A surface that mixes aromatic rings with charged groups poses a double problem for a binder: it must cover the rings with nonpolar atoms while leaving the charges either water or a partner. The site considered here, on a DUF4303 domain-containing protein from Enterococcus, was of this kind, with tyrosines spread over strands, loops and a helix that also carried acidic side chains.

The target sequence: MSSFDIFSQELTEQLPAVIEEILSIPSENRVYSIAFITTDDFYGFYVSFDYDTVDNPHNIWEHFEWKHAIYPSFLYQTLVDIVEASTIDFTRTSDEKWAFAEQLMVLLNKHIQALSHEVFEKYGYQKENILFFTTMSDGDYMDELLTESAKLFNQSGTFEKYQISLET

The starting design, a minibinder of 70 residues: SIEKILELFKEGAKQLVESGKITEEQAEEAVEEFEELVEEAKENGGKPSDEKDLFEDVLRILVKARKANR

All structures and outcomes here were computed, with each verdict resting on a predicted interface rather than on a laboratory measurement.

The binder initially made most of its contacts through helix 3. Its Phe55, Leu59 and Val63 lay along a target surface that included Tyr46, Tyr76, Tyr43 and Val80, while its Lys52, Glu56 and Lys67 made hydrogen bonds and its Arg66 formed salt bridges. Ile5 and Leu8 of binder helix 1 joined Glu51 of helix 3 around target Tyr71. Each step applied two mutations to the running best, which at first was the starting design, and was judged against it.

Step 1 combined I5L in helix 1 with K21E in a loop, and predicted binding was far weaker. Ile5 had rested on target Tyr71, and Lys21 had formed a salt bridge with target Asp81. Reversing the charge may have turned attraction into repulsion, but the variant could not be placed reliably on the target, leaving either mutation suspect.

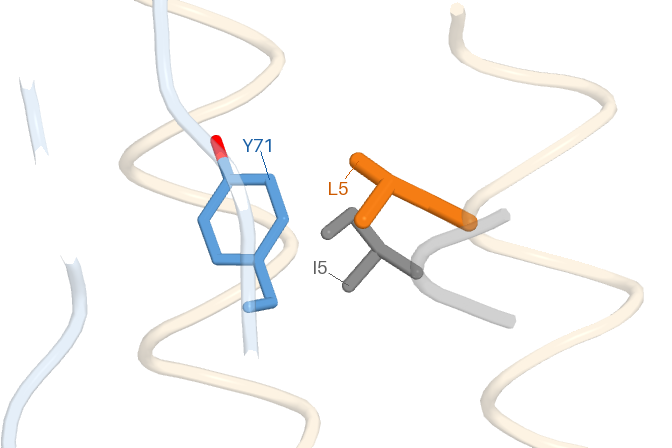
I5L is shown beside target Tyr71, with the old side chain in gray, the new one in orange and the target in blue. Only one of the repeated predictions is pictured each time, with dashes for its possible hydrogen bonds; the discussion ignores those that don't recur across predictions.

In step 2, F55M in helix 3 and R70F at the C-terminus were predicted to impair binding severely. Phe55 had nestled among target Phe45, Tyr46, Tyr71 and Tyr76, whereas Arg70 had only grazed target Glu84. No dependable binding mode emerged. Methionine is nonpolar, but its flexible chain probably substituted poorly for a flat ring among other rings.

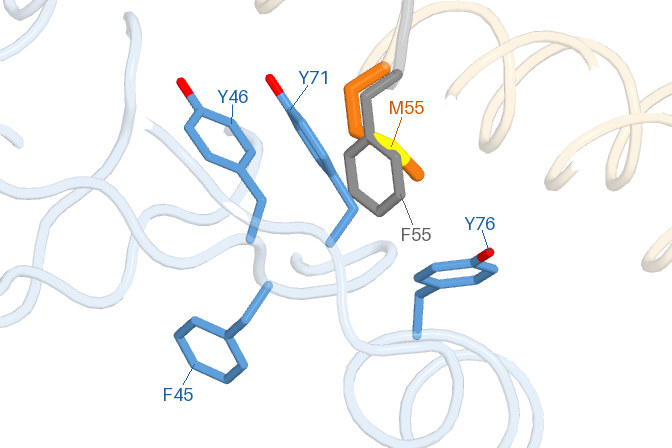
F55M is shown with target Phe45, Tyr46, Tyr71 and Tyr76.

Step 3 introduced L16R in helix 1 and E51D in helix 3, and predicted affinity decreased. Leu16 had brushed target Gln77, and Glu51 had lain against target Tyr71; their replacements' contacts were uncertain. Aspartate, shorter by one methylene, might have fallen short of the ring, although the new charge on helix 1 could also have contributed.

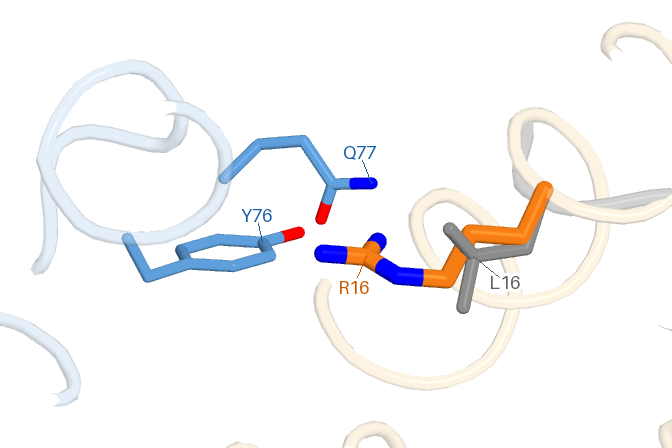
L16R is overlaid on the earlier design's pose, near target Tyr76 and Gln77.

The helix 3 mutations of step 4, E51L and F55L, were computed to be strongly unfavorable. Both original residues had touched target Tyr71, and Phe55 had also met the neighboring rings. The variant had no well-defined placement, which suggested that hydrophobicity alone was insufficient here without a matching shape.

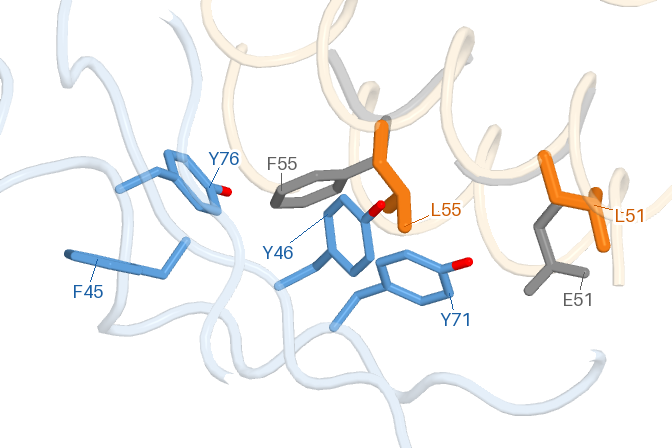
F55L and E51L are overlaid on the earlier pose, with target Phe45, Tyr46, Tyr71 and Tyr76.

Step 5 paired E51S with R66F, toward opposite ends of helix 3, and was expected to hurt binding. Arg66 had leaned on target Val80 while forming salt bridges with target Asp81 and Glu84. Phenylalanine cannot pair with those acids, and serine offers little surface to target Tyr71. Either loss was a plausible cause, though the new complex was too uncertain to inspect.

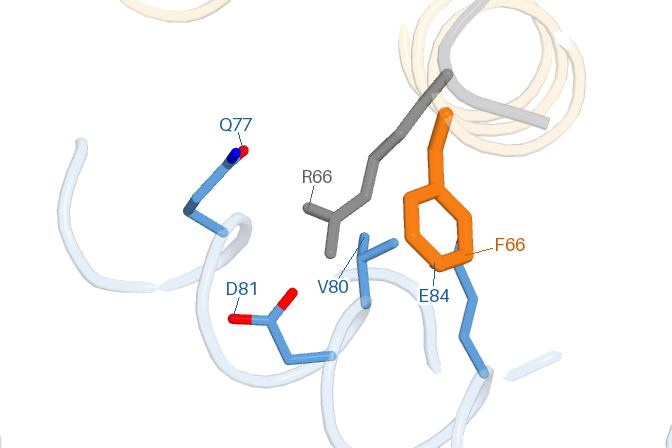
R66F is overlaid on the earlier pose, with target Gln77, Val80, Asp81 and Glu84.

With F9A in helix 1 and D53R in helix 3, step 6 increased predicted affinity. Neither original residue had held a steady contact with the target; afterward Ala9 still had none, and Arg53 just reached target Phe64. So faint a contact explained little, although exchanging a negative charge for a positive one may have suited this acidic target. Both mutations entered the running best.

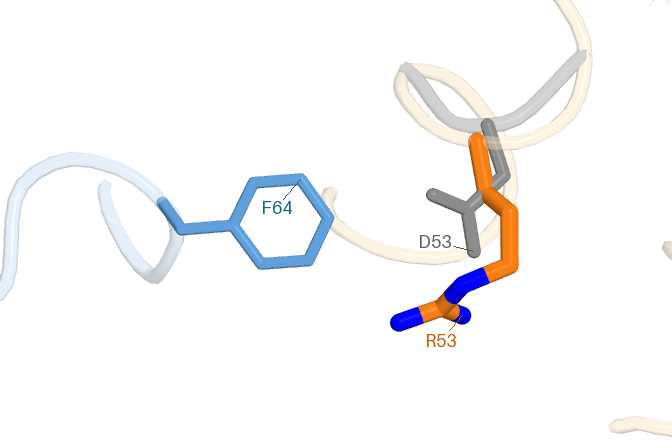
D53R is shown with target Phe64.

Step 7 made R53K and L59E in helix 3, and predicted affinity decreased sharply. Arg53 had skimmed target Phe64, and Leu59 had covered target Gly44 and Tyr76; the variant found no convincing position. Since lysine preserved the charge at 53, the likelier cause was the carboxylate at 59, which would have had to shed water to sit where leucine had.

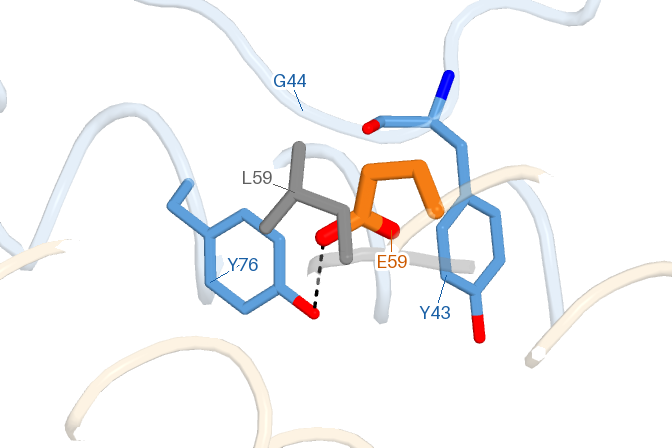
L59E is shown with target Tyr43, Gly44 and Tyr76.

In step 8, L8I in helix 1 and K52P in helix 3 left predicted binding about the same. Ile8 sat more firmly on target Tyr71 than Leu8 had. Pro52 still touched target Tyr46 but gave up the lysine's packing against target Phe64 and its hydrogen bonds to target Ser48 and the backbone of His63, Phe64 and Trp66. Those bonds may have gained little over bonds to water, or Ile8 may have compensated. Neither mutation was kept.

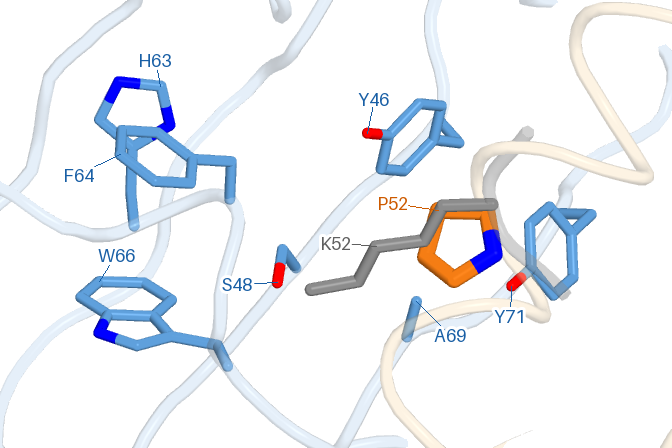
K52P is shown with target residues including Tyr46, Ser48, His63, Phe64 and Trp66.

Step 9, E56H with K67I in helix 3, was computed to be roughly neutral. Glu56 had touched target Thr39 and hydrogen-bonded to target Ser137; His56 lay against target Thr38, Thr39 and Tyr46 and bonded to the backbone of target Gly44. Ile67 lost the lysine's hydrogen bond to target Tyr43, but binder Arg60 settled against that ring, among other shifts. Gains and losses apparently balanced, and the running best stood.

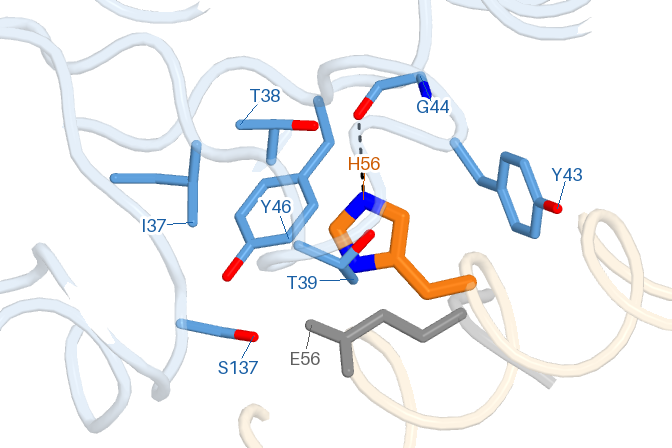
E56H is shown with target residues including Thr38, Thr39, Gly44, Tyr46 and Ser137.

Step 10 brought L8F into helix 1 and F55N into helix 3, and predicted binding became much weaker. Leu8 had only a tenuous hold on target Tyr71 and Tyr76, while Phe55 had pressed against both and against target Tyr46. The new contacts could not be trusted, but a small polar amide seemed ill suited to that aromatic patch, and a ring added at 8 brought no rescue.

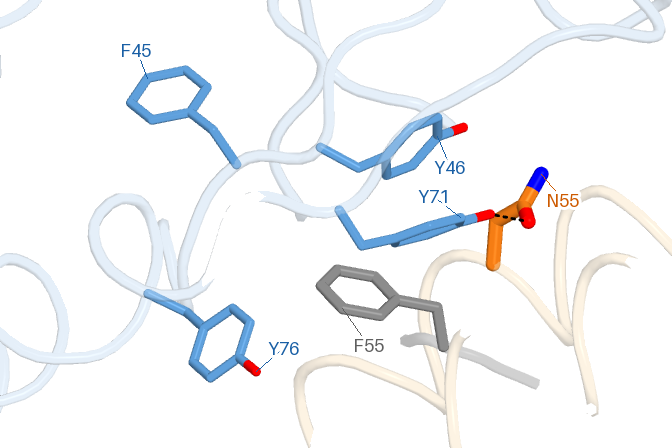
F55N is shown with target Phe45, Tyr46, Tyr71 and Tyr76.

K52Y and L59F, both in helix 3, were expected to hurt binding badly in step 11. Lys52 had reached target Ser48 and nearby backbone, and Leu59 had fitted against target Gly44 and Tyr76. No reliable arrangement remained. Because loss of the lysine had been tolerated in step 8, crowding by one or both new rings was a more plausible cause than missing hydrogen bonds.

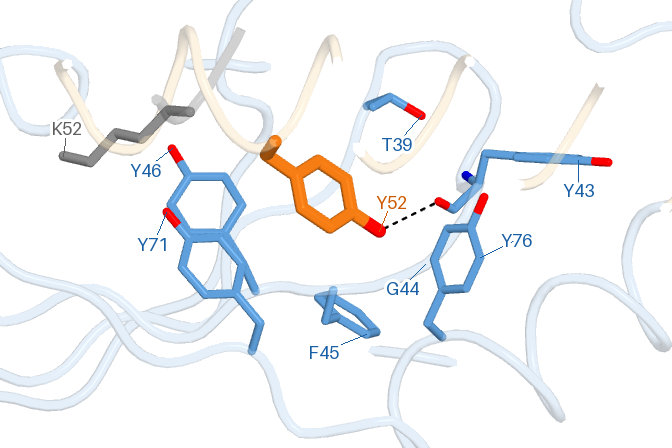
K52Y is shown with target residues including Phe45, Tyr46, Tyr71 and Tyr76.

Step 12 altered helix 3 with E51R and L59A, a pair computed to be highly unfavorable. In the running best, Glu51 both lay against target Tyr71 and hydrogen-bonded to it. Arginine could not accept such a bond, and alanine may have left a gap over target Gly44 and Tyr76. The variant's placement was too doubtful to check either idea.

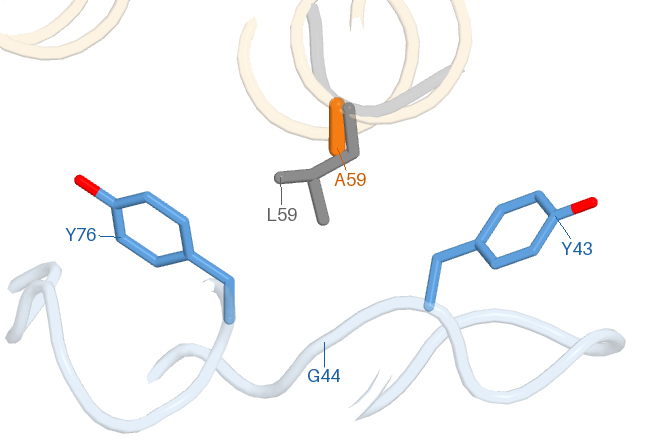
L59A is overlaid on the earlier pose, with target Tyr43, Gly44 and Tyr76.

When step 13 combined E51R with V63T, farther along helix 3, predicted affinity fell steeply. Val63 had touched target Tyr43 and Val80, and threonine exchanged one of its methyl groups for a hydroxyl. The binder again lacked a clear docking position. The shared E51R pointed toward disruption at target Tyr71, though a cost for burying the hydroxyl could not be excluded.

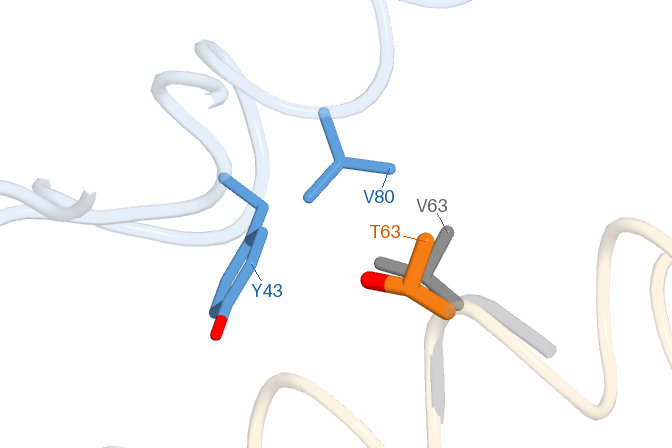
V63T is shown with target Tyr43 and Val80.

In step 14, I5M in helix 1 and E51Q in helix 3 were predicted to impair binding. Met5 preserved the isoleucine's contact with target Tyr71, but Gln51 lost the hydrogen bond and scarcely met the ring. As glutamine is nearly the size of glutamate, this suggested that the carboxylate itself mattered, being the stronger acceptor for a tyrosine hydroxyl, although I5M may have shared the cost.

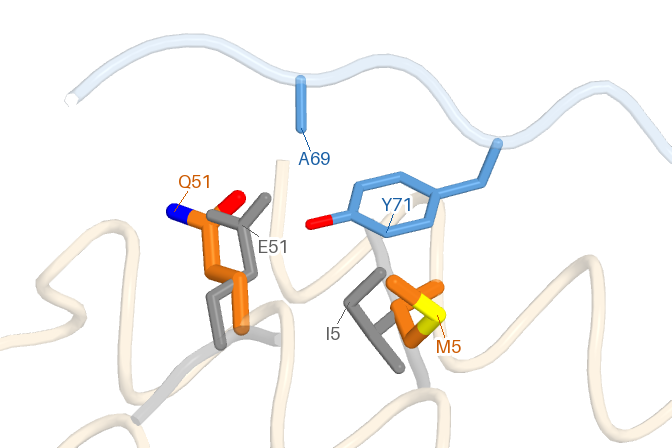
E51Q and I5M are shown with target Ala69 and Tyr71.

Step 15 trimmed helix 3 with S49A and V63G, and predicted affinity was essentially unchanged. The contacts of position 49 with target Phe64, and of 63 with target Tyr43 and Val80, became marginal, and binder Lys67 lost its bond to that tyrosine. In possible compensation, binder Glu56 gained a hydrogen bond to target Tyr46, and binder Arg60 met target Thr39. The pair was not carried forward.

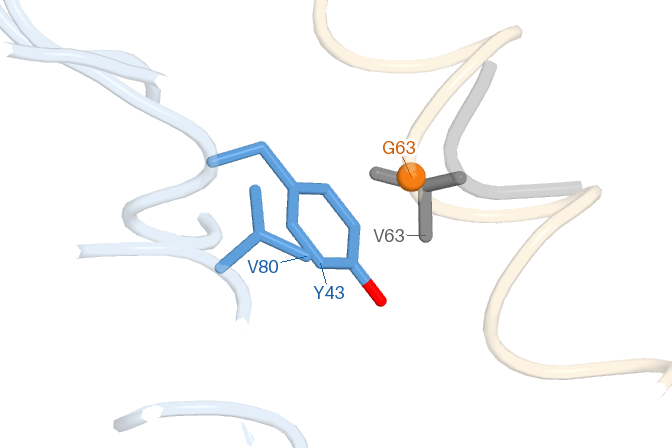
V63G is shown with target Tyr43 and Val80.

Step 16 joined E51D and F55L in helix 3, giving far weaker predicted binding. The original residues had shared target Tyr71, with Phe55 also covering target Tyr46 and Tyr76, and the variant yielded no credible complex. Charge was conserved at one position and nonpolar character at the other, so reach or ring shape probably counted as well.

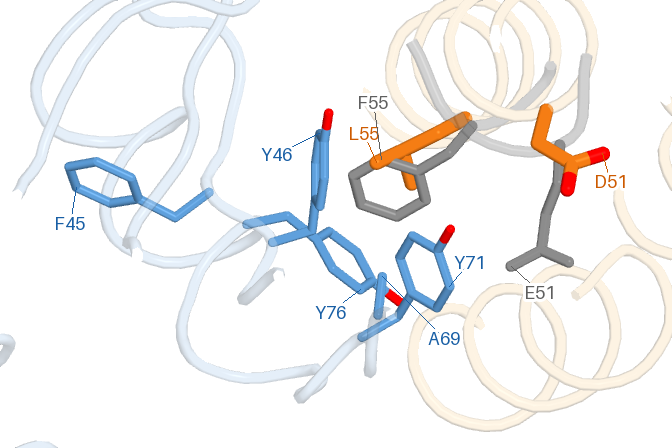
F55L and E51D are shown with target Phe45, Tyr46, Ala69, Tyr71 and Tyr76.

In step 17, F34V in helix 2 and D50E in helix 3 were predicted to improve binding. Neither position engaged the target steadily before or after, so contacts did not explain the result. Glutamate generally favors a helix more than aspartate does, and the smaller valine may have altered the binder's own packing. This variant became the running best.

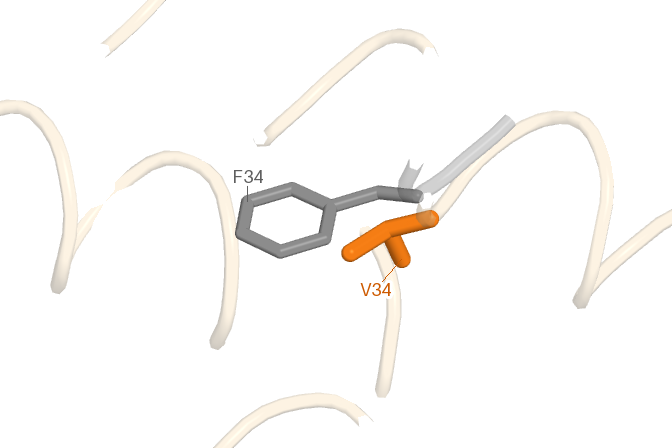
F34V is shown with no target residue near enough to be drawn.

Step 18 placed G12A in helix 1 and V58M in helix 3, and predicted binding was stronger. Gly12 had lightly touched target Gln77, and Ala12 also grazed target Tyr76. Met58 just reached that ring, where Val58 had made no lasting contact, and binder Lys4 came to rest on target Tyr71. A fuller interface rim or a steadier helix 1 might have accounted for the gain. Both mutations were kept.

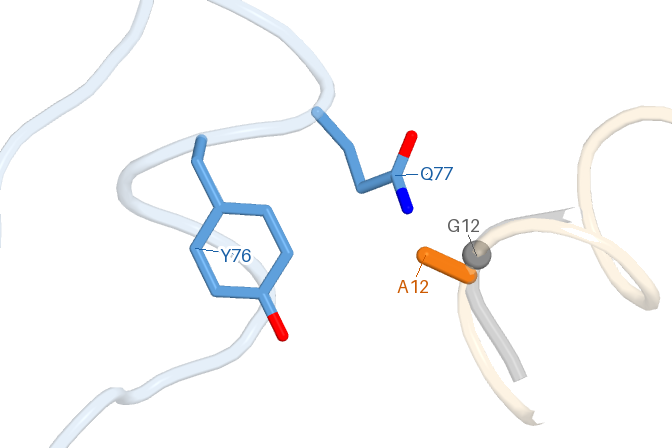
G12A is shown with target Tyr76 and Gln77.

P48Q and E51M, early in helix 3, were computed to be unfavorable in step 19. Gln48 retained the proline's contact with target Lys67 and added a hydrogen bond to its backbone, while Met51 lay on target Tyr71 without the glutamate's bond. Binder Lys4 and Ile5 lost their hold on that ring, as did binder Ser49 on target Phe64. These losses apparently outweighed the gains, including a salt bridge from binder Arg70 to target Glu84, and the pair was dropped.

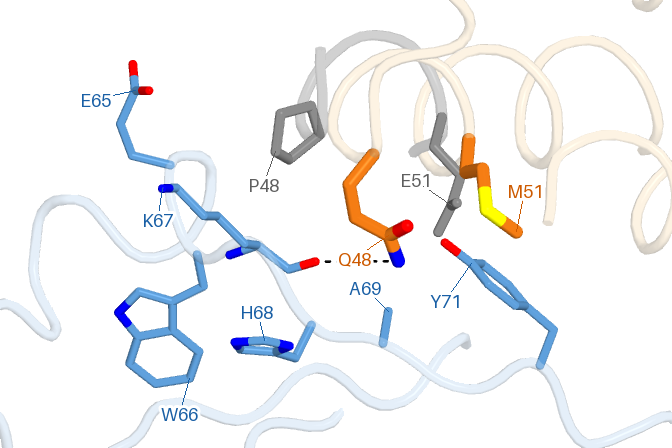
P48Q and E51M are shown with target residues including Lys67 and Tyr71.

The best design overall was that of step 18, carrying F9A, G12A, F34V, D50E, D53R and V58M. Its interface was modelled with confidence, and its predicted binding was far stronger than that of the starting design.

The final sequence: SIEKILELAKEAAKQLVESGKITEEQAEEAVEEVEELVEEAKENGGKPSEEKRLFEDMLRILVKARKANR

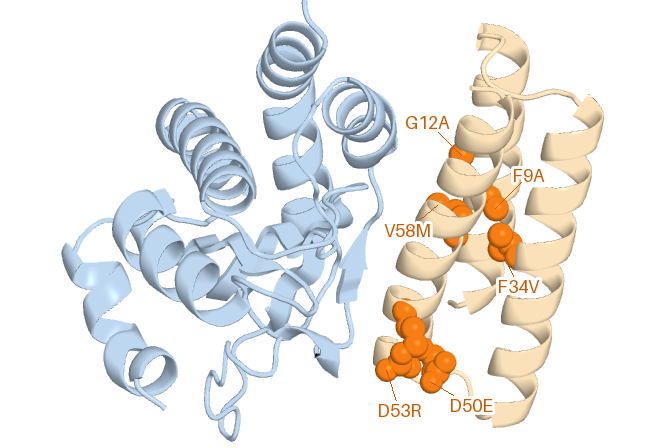
The whole final complex is shown with the target in pale blue, the binder in pale orange and the side chains that differ from the start as orange spheres.

For this target, the predictions favored a helix presenting an aromatic ring at binder position 55, among target Tyr46, Tyr71 and Tyr76; a leucine-sized nonpolar group at 59, over target Gly44; and a glutamate at 51, able both to lie on target Tyr71 and to bond to it. Every variant that altered one of these had weaker predicted binding, although each also carried a second mutation. Around them, the favored design kept helix 1 against target Tyr71, and paired binder Arg60 with target Asp41 and binder Arg66 with target Asp81 and Glu84.

Binder positions 52, 56, 63 and 67 each tolerated a substantial change in one pairing, despite their visible contacts. The predicted gains all came from positions that had made little or no contact, in pairs that included a positive charge at 53 and extra nonpolar surface near target Tyr76. The predictions thus favored refining the rim and the supporting helices, while avoiding loss of the ring at 55, a charged, much smaller or bulkier residue at 59, and a shortened, neutral or positive side chain at 51.